The starting design was a 93-residue minibinder that lay across the β-strands of its target, holo-[acyl-carrier-protein] synthase from a bacterium of the Terrabacteria group.

Target sequence: MIIGVGIDVVDIARFGETLHRTPALLDRLFTEEERGLGIASLAARFATKEALAKALGAPVGLHWTDARVVTNDDGKPSLEIGGSVQARANDLGVDSFHVSMSHDAGVASAIVIAEG

Starting binder: GIVELTDKELEEKMKQVSKLLKKAKADFKSPYFEVLDFEIEKLPKSAVVITLTVLQKKDGKEIEKPDDEFLALVRFTGGGEIQSSGYINNNNQ

Predicted structure:
Amino acid sequence: MIIGVGIDVVDIARFGETLHRTPALLDRLFTEEERGLGIASLAARFATKEALAKALGAPVGLHWTDARVVTNDDGKPSLEIGGSVQARANDLGVDSFHVSMSHDAGVASAIVIAEG
Amino acid sequence: GIVELTDKELEEKMKQVSKLLKKAKADFKSPYFEVLDFEIEKLPKSAVVITLTVLQKKDGKEIEKPDDEFLALVRFTGGGEIQSSGYINNNNQ
């Protein structure tokens, strides 16, 4: 059963400007494993985390670092979740996610489909 | 194991995704973008391609660009299947 769908679209340059002005935001939004990525990749992961939150019904109290976007050797994205995100997924009966993200032409986009 | 959905099961998942994606599009708010439309196309082996059409807003002008299309490949699997992730047509991450 499809339980939720979220989408997000992020302007890469504006996202980069925000991180430059507020460096502490990097630590709030991303795990240590994610922080070494280039700005386009970070923007795509931010868009993915926003889409994930929307797919879970946009609840209050989700921590950004309770989700991590991982890619395999072929570049296929998936989600590792824990803490507040896992608790919400359990409440909704979500047991899997479909994740698509990209960045091109200064834009980062993501879709997350929650299934259970 | 990989278990293909029946045609009926796949059509039901496509209907559920379409309904929820229509809501996601309607709820989308951005000062920089508008999501104009989406399409969902059936593929073999229990998969779909979802295409989002996105306009960028610049200085009071909306510009639709062909490279602002976002394509997502999503493969559904039945019973006992491990999570599958969509494949991005451009810049896989």

All the structures described here, and every gain, loss or lack of change in stability, were estimated by computation rather than measured.

The binder's first helix laid V17, L20 and L21 on a hydrophobic patch formed by target I2, G4, V5 and I113. Beside them, binder K13 formed a salt bridge with target E115, and binder Q16 hydrogen-bonded to the backbone of target I2. The binder's F28, Y32 and F33 covered the target from I7 to R14, while its strand residues V35, I50, L52 and V54 met target I7, V9 and I111. Farther across, binder F70 spanned target S100 to S102 and S109 to I111, and binder G86 made a backbone hydrogen bond with target V99. This design was the first baseline, the best design so far against which a mutant was judged.

## Mutant 1: K25Y

K25Y, in the binder's first helix, was predicted to destabilize the complex severely. The lysine had only grazed target I7, yet with tyrosine the binder could not be placed reliably. A rigid ring may not have fitted where a flexible, charged chain could bend toward solvent, though the faint original contact explained little.

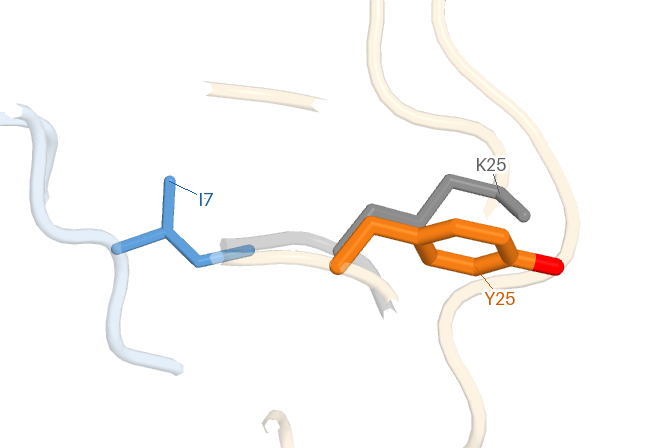
Binder mutation K25Y beside target I7, with the old side chain in gray, the new one in orange and the target in blue. Here and below, any dashes link polar atoms that lie close in one sampled model; the description keeps to bonds found in a majority of the models.

## Mutant 2: G86V

In the binder's fifth strand, G86V left predicted stability about the same, and it was not kept. Glycine's backbone hydrogen bond with target V99 gave way to valine packing against target S100 and M101. As the binder shifted, its I82 reached target H98 and its I88 left target M101. The new packing may have roughly repaid what was lost.

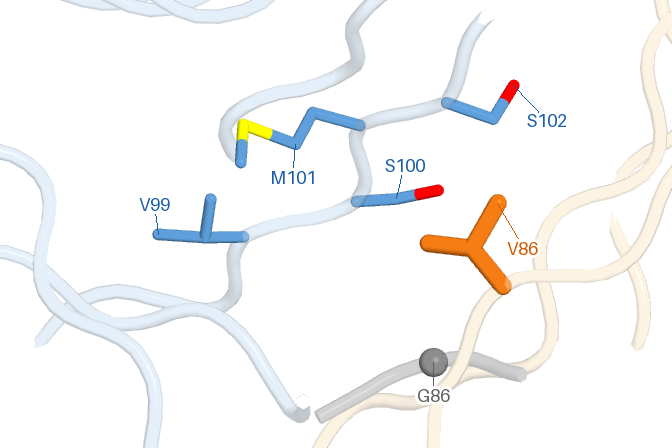
G86V near target V99, S100, M101 and S102, with the old binder superimposed on the new pose.

## Mutant 3: L21Y

A large destabilization was predicted for the helix mutation L21Y. Leucine had rested against target V5, a good match of two aliphatic side chains, and the mutant had no dependable binding arrangement. Tyrosine was probably too bulky for this spot, or its hydroxyl too polar.

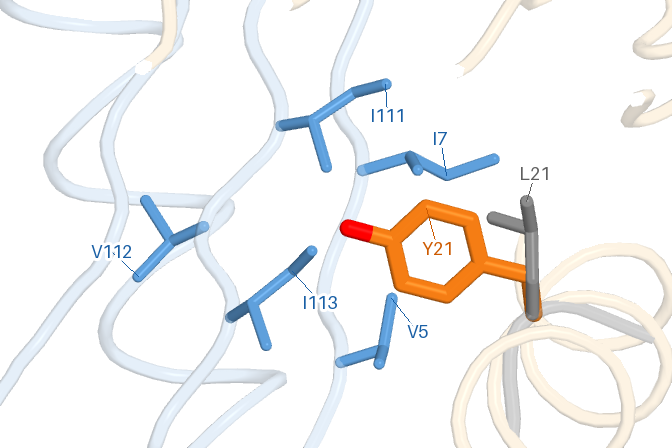
L21Y shown with target V5, I7 and I111 to I113.

## Mutant 4: A72L

The mutation A72L, in the binder's fourth strand, was predicted to destabilize the complex. Alanine had scarcely reached target S100 and I111, whereas leucine packed against both and against target M101. Binder L73 also gained a backbone hydrogen bond to target S100.

The neighbors, however, gave up contacts: binder F70 exchanged target A110 and I111 for V107, and binder L52 lost target I7. The larger side chain seemed to have improved its own packing at the expense of more useful packing nearby.

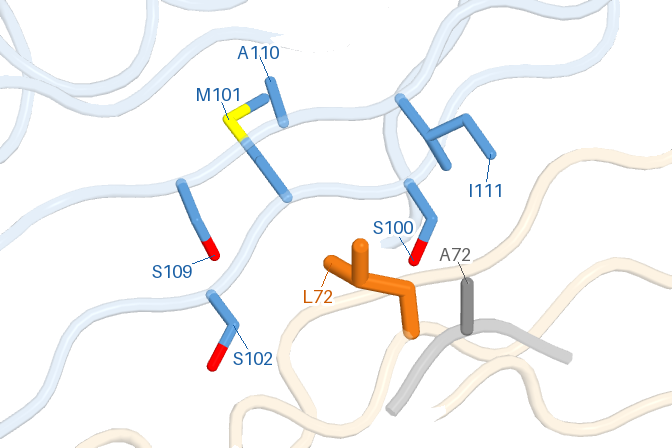
A72L against target S100 to S102 and S109 to I111.

## Mutant 5: K13F, L21F and A24F

Together, K13F, L21F and A24F were predicted to destabilize the complex strongly. They removed the lysine that paired with target E115, replaced the leucine on target V5, and enlarged an alanine that had brushed target V5 and I7. No credible placement of the binder remained. Three phenyl rings may have overcrowded the helix face, but that effect could not be separated from the loss of the salt bridge.

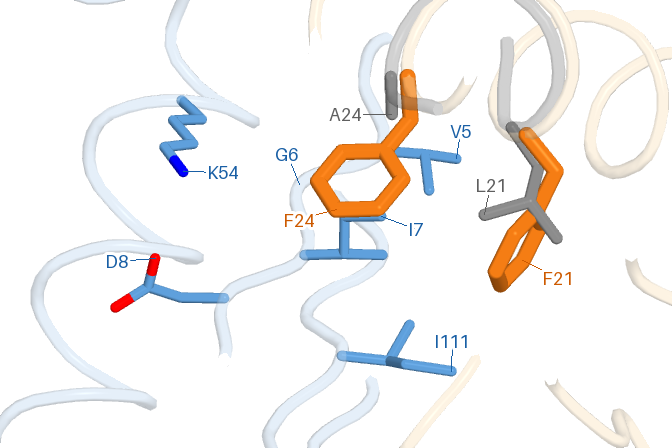
A24F and L21F shown with target V5 to D8, K54 and I111.

## Mutant 6: F28Y, N91Y and Q93F

The loop mutations F28Y, N91Y and Q93F were predicted to be neutral as a set, so the baseline stood. Binder F28 had covered target I7, D8 and V9; tyrosine kept the packing on V9 and added a hydrogen bond to its backbone. Binder Y91 only skimmed target H103, where asparagine had packed. The previously unengaged binder position 93 made glancing contacts with target R45, G75 and M101, and binder N90 settled against target D104. Small gains and losses appeared to cancel.

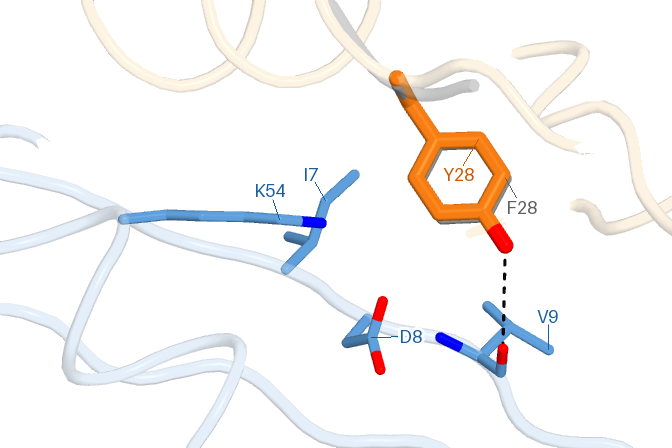
F28Y beside target I7, D8, V9 and K54.

## Mutant 7: Q16I, S84H and I88Y

Predicted stability hardly changed with Q16I, S84H and I88Y, and they were not carried forward. Binder I16 still packed against target I2 but lacked glutamine's hydrogen bond. Binder H84 lost serine's light contact with target F97 and H98, and Y88 merely brushed target H103, whereas isoleucine had lain on target S100 to S102.

The binder also shifted, parting its V17 from target I113, its L20 from target I2 and its G86 from target V99. The contacts did not explain why these losses cost so little.

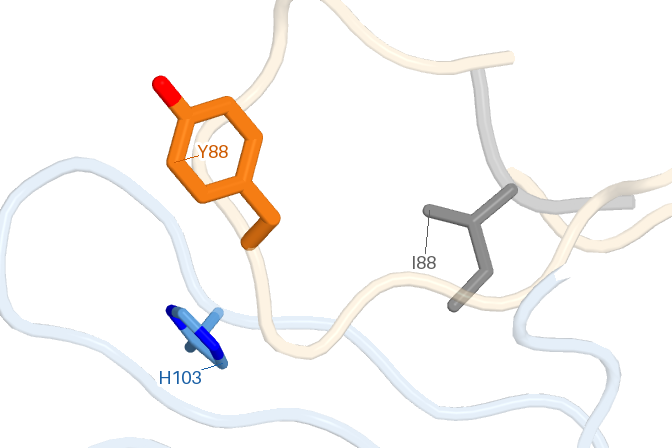
I88Y near target H103, with the old binder superimposed on the new pose.

## Mutant 8: A24T

A24T was predicted to destabilize the complex sharply. This helix alanine had been just within reach of target V5 and I7, and with threonine the binder's position became uncertain. Threonine is larger, polar and β-branched, so it may have crowded the surface or weakened the helix, in which alanine is generally more favorable.

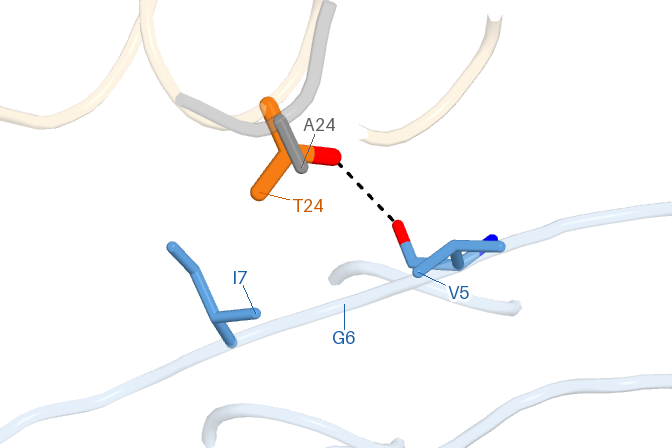
A24T facing target V5, G6 and I7.

## Mutant 9: L20M

One helical turn away, L20M was predicted to be strongly destabilizing. Leucine had spanned target I2, G4 and V5, but methionine retained only V5. The binder moved, and its G86 lost the hydrogen bond with target V99. Both side chains are hydrophobic and similar in size, which suggested that leucine's branched shape mattered to the fit.

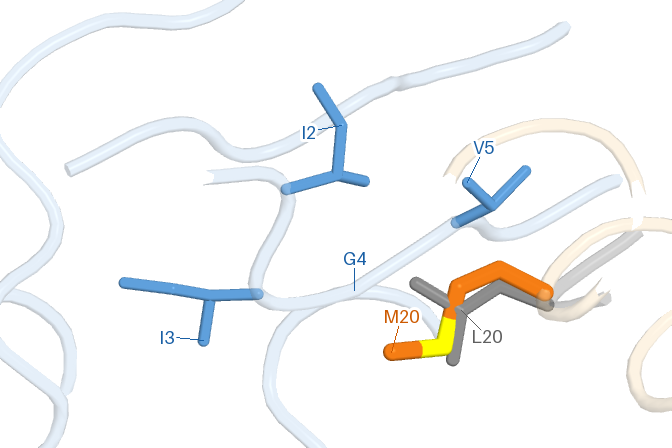
L20M beside target I2, I3, G4 and V5.

## Mutant 10: N92S

N92S, near the binder's C-terminus, had no appreciable effect on predicted stability and was not adopted. Neither asparagine nor serine made lasting contact with the target, so exchanging one small polar residue for another presumably left the interface undisturbed.

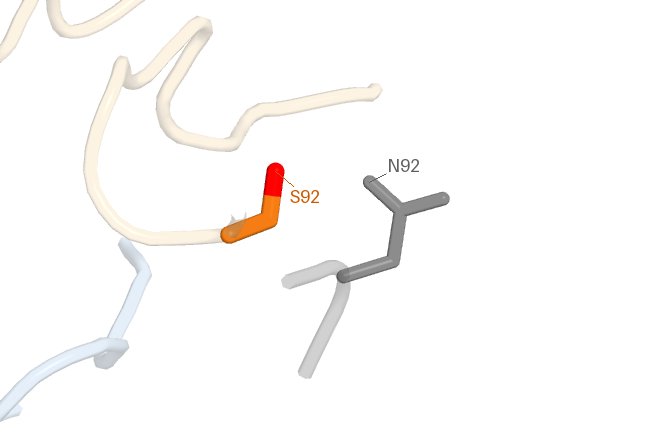
N92S with the old binder superimposed on the new pose and no target residue near enough to draw.

## Mutant 11: N91M

The adjacent mutation N91M was predicted to destabilize the complex greatly. Asparagine had packed against target H103, whereas methionine found no steady partner, and the bond between binder G86 and target V99 disappeared. Tyrosine at position 91 had been tolerated in mutant 6, alongside other mutations, so asparagine was not strictly required. The contacts only partly accounted for so large an effect.

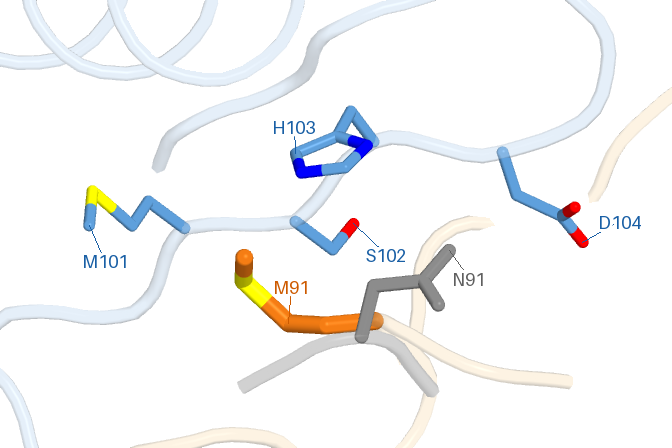
N91M near target M101, S102, H103 and D104.

## Mutant 12: Y87W

For Y87W, in the binder's final loop, the prediction was a severe destabilization. Tyrosine had made only a slight contact with target S100, while tryptophan packed against target D104, V107 and S109. The binder shifted, however, separating its G86 from target V99 and its I88 from target M101. Accommodating the larger ring may have drawn the surrounding segment out of place.

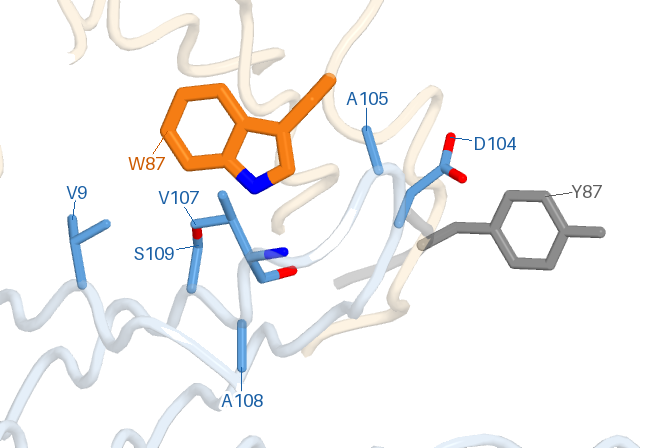
Y87W near target V9, D104, V107 and S109, with the old binder superimposed on the new pose.

## Mutant 13: E69H

E69H, in the loop before the binder's fourth strand, was predicted to stabilize the complex, and this mutant became the baseline. Neither glutamate nor histidine held a steady contact with the target, and binder G86 and I88 lost their contacts with target V99 and M101, respectively. The contacts therefore did not explain the gain. One possibility was that removing a negative charge eased repulsion from nearby target D104.

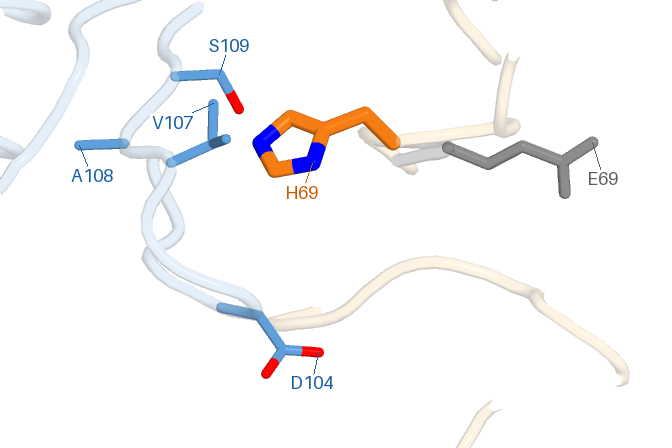
E69H with target D104, V107, A108 and S109.

## Mutant 14: F28I, Y32L and L52K

Added to the E69H baseline, F28I, Y32L and L52K were predicted to destabilize the complex heavily. Binder F28 had lain over target I7 to V9, binder Y32 against target R14, and binder L52 against target I7. The mutant could not be positioned with any confidence. Losing two broad rings and putting a charge into a hydrophobic contact were both plausible causes, but neither was tested alone.

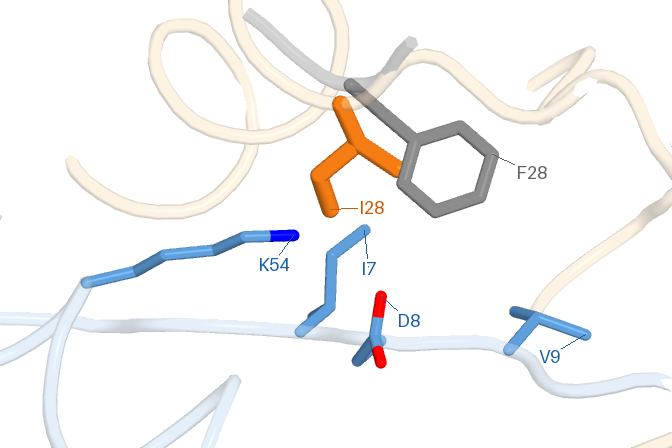
F28I shown with target I7, D8, V9 and K54.

## Mutant 15: V35L

In the binder's first strand, V35L brought a large predicted destabilization. Valine had packed against target I7, and with leucine no trustworthy arrangement of the complex emerged. The short, β-branched valine suits a strand, and leucine may have reached too far for the available space.

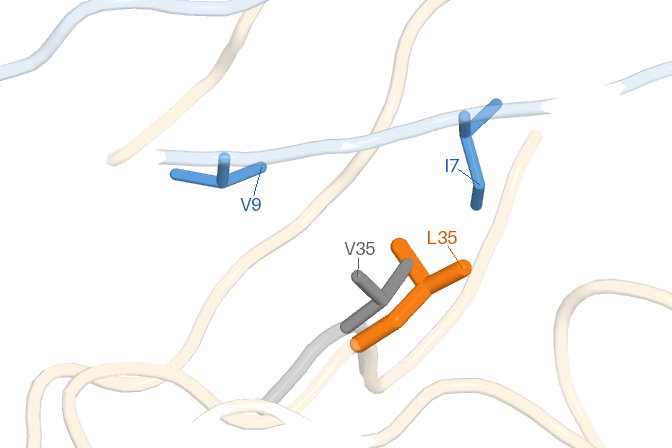
V35L beside target I7 and V9.

## Mutant 16: Q56H, F70K and N90D

The combination of Q56H, F70K and N90D was predicted to stabilize the complex relative to the E69H baseline, and all three were kept. In the second strand, binder H56 preserved the hydrogen bond that glutamine had made to target D11. Binder D90, like the asparagine before it, had no steady contact. Binder K70 only grazed target S100, giving up phenylalanine's broad coverage of two target strands. The binder shifted, its L52 leaving target I7 and its V74 leaving target I113.

In the new pose, binder H69 occupied much of the vacated surface, hydrogen-bonding to target S100 and S109 and also packing against target A110 and I111. Histidine may have suited this serine-rich patch better than a phenyl ring, although no single mutation could be credited with the gain.

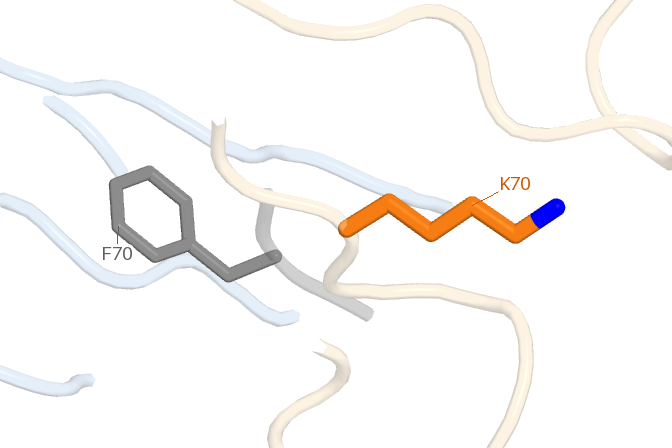
F70K with the old binder superimposed on the new pose and no target residue near enough to draw.

## The final design

Mutant 16 was the best design overall. It carried Q56H, E69H, F70K and N90D, and was predicted to form a more stable complex than the starting design, with a confidently modelled interface.

Final binder: GIVELTDKELEEKMKQVSKLLKKAKADFKSPYFEVLDFEIEKLPKSAVVITLTVLHKKDGKEIEKPDDHKLALVRFTGGGEIQSSGYINDNNQ

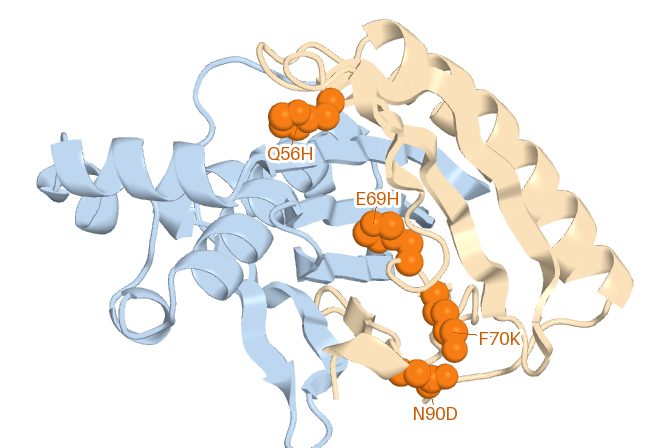
The whole final complex, with the target in pale blue, the binder in pale orange and the side chains changed by Q56H, E69H, F70K and N90D as orange spheres.

The first helix kept its original contacts, while the binder's C-terminal part sat differently. Binder L71 packed against target H98 to S100 and I113. The fifth strand formed a run of backbone hydrogen bonds, joining binder Q83 to target D95 and F97, binder S85 to target F97 and V99, and binder G86 to target P77. The original bond from binder G86 to target V99 had been a poor guide, since it vanished in stabilizing, neutral and destabilizing mutants alike.

## What the predictions favored

Over target I2, V5 and I7, the predictions favored closely fitted aliphatic side chains: leucine at binder positions 20 and 21, alanine at 24 and valine at 35. The best design also retained binder K13 opposite target E115 and the aromatic binder residues 28, 32 and 33 along target D8 to R14, though none was tested singly. Across the sheet, the favored arrangement combined a hydrogen-bonding side chain at binder position 56 for target D11, histidine at binder position 69 for target S100 and S109, and backbone pairing along target D95 to V99.

The predictions argued against adding bulk to the helix face, even modest reshaping at binder positions 20 and 35, and the larger hydrophobic residues introduced by A72L, Y87W and N91M. They favored leaving the aliphatic contacts intact and meeting the target's polar surface with polar groups.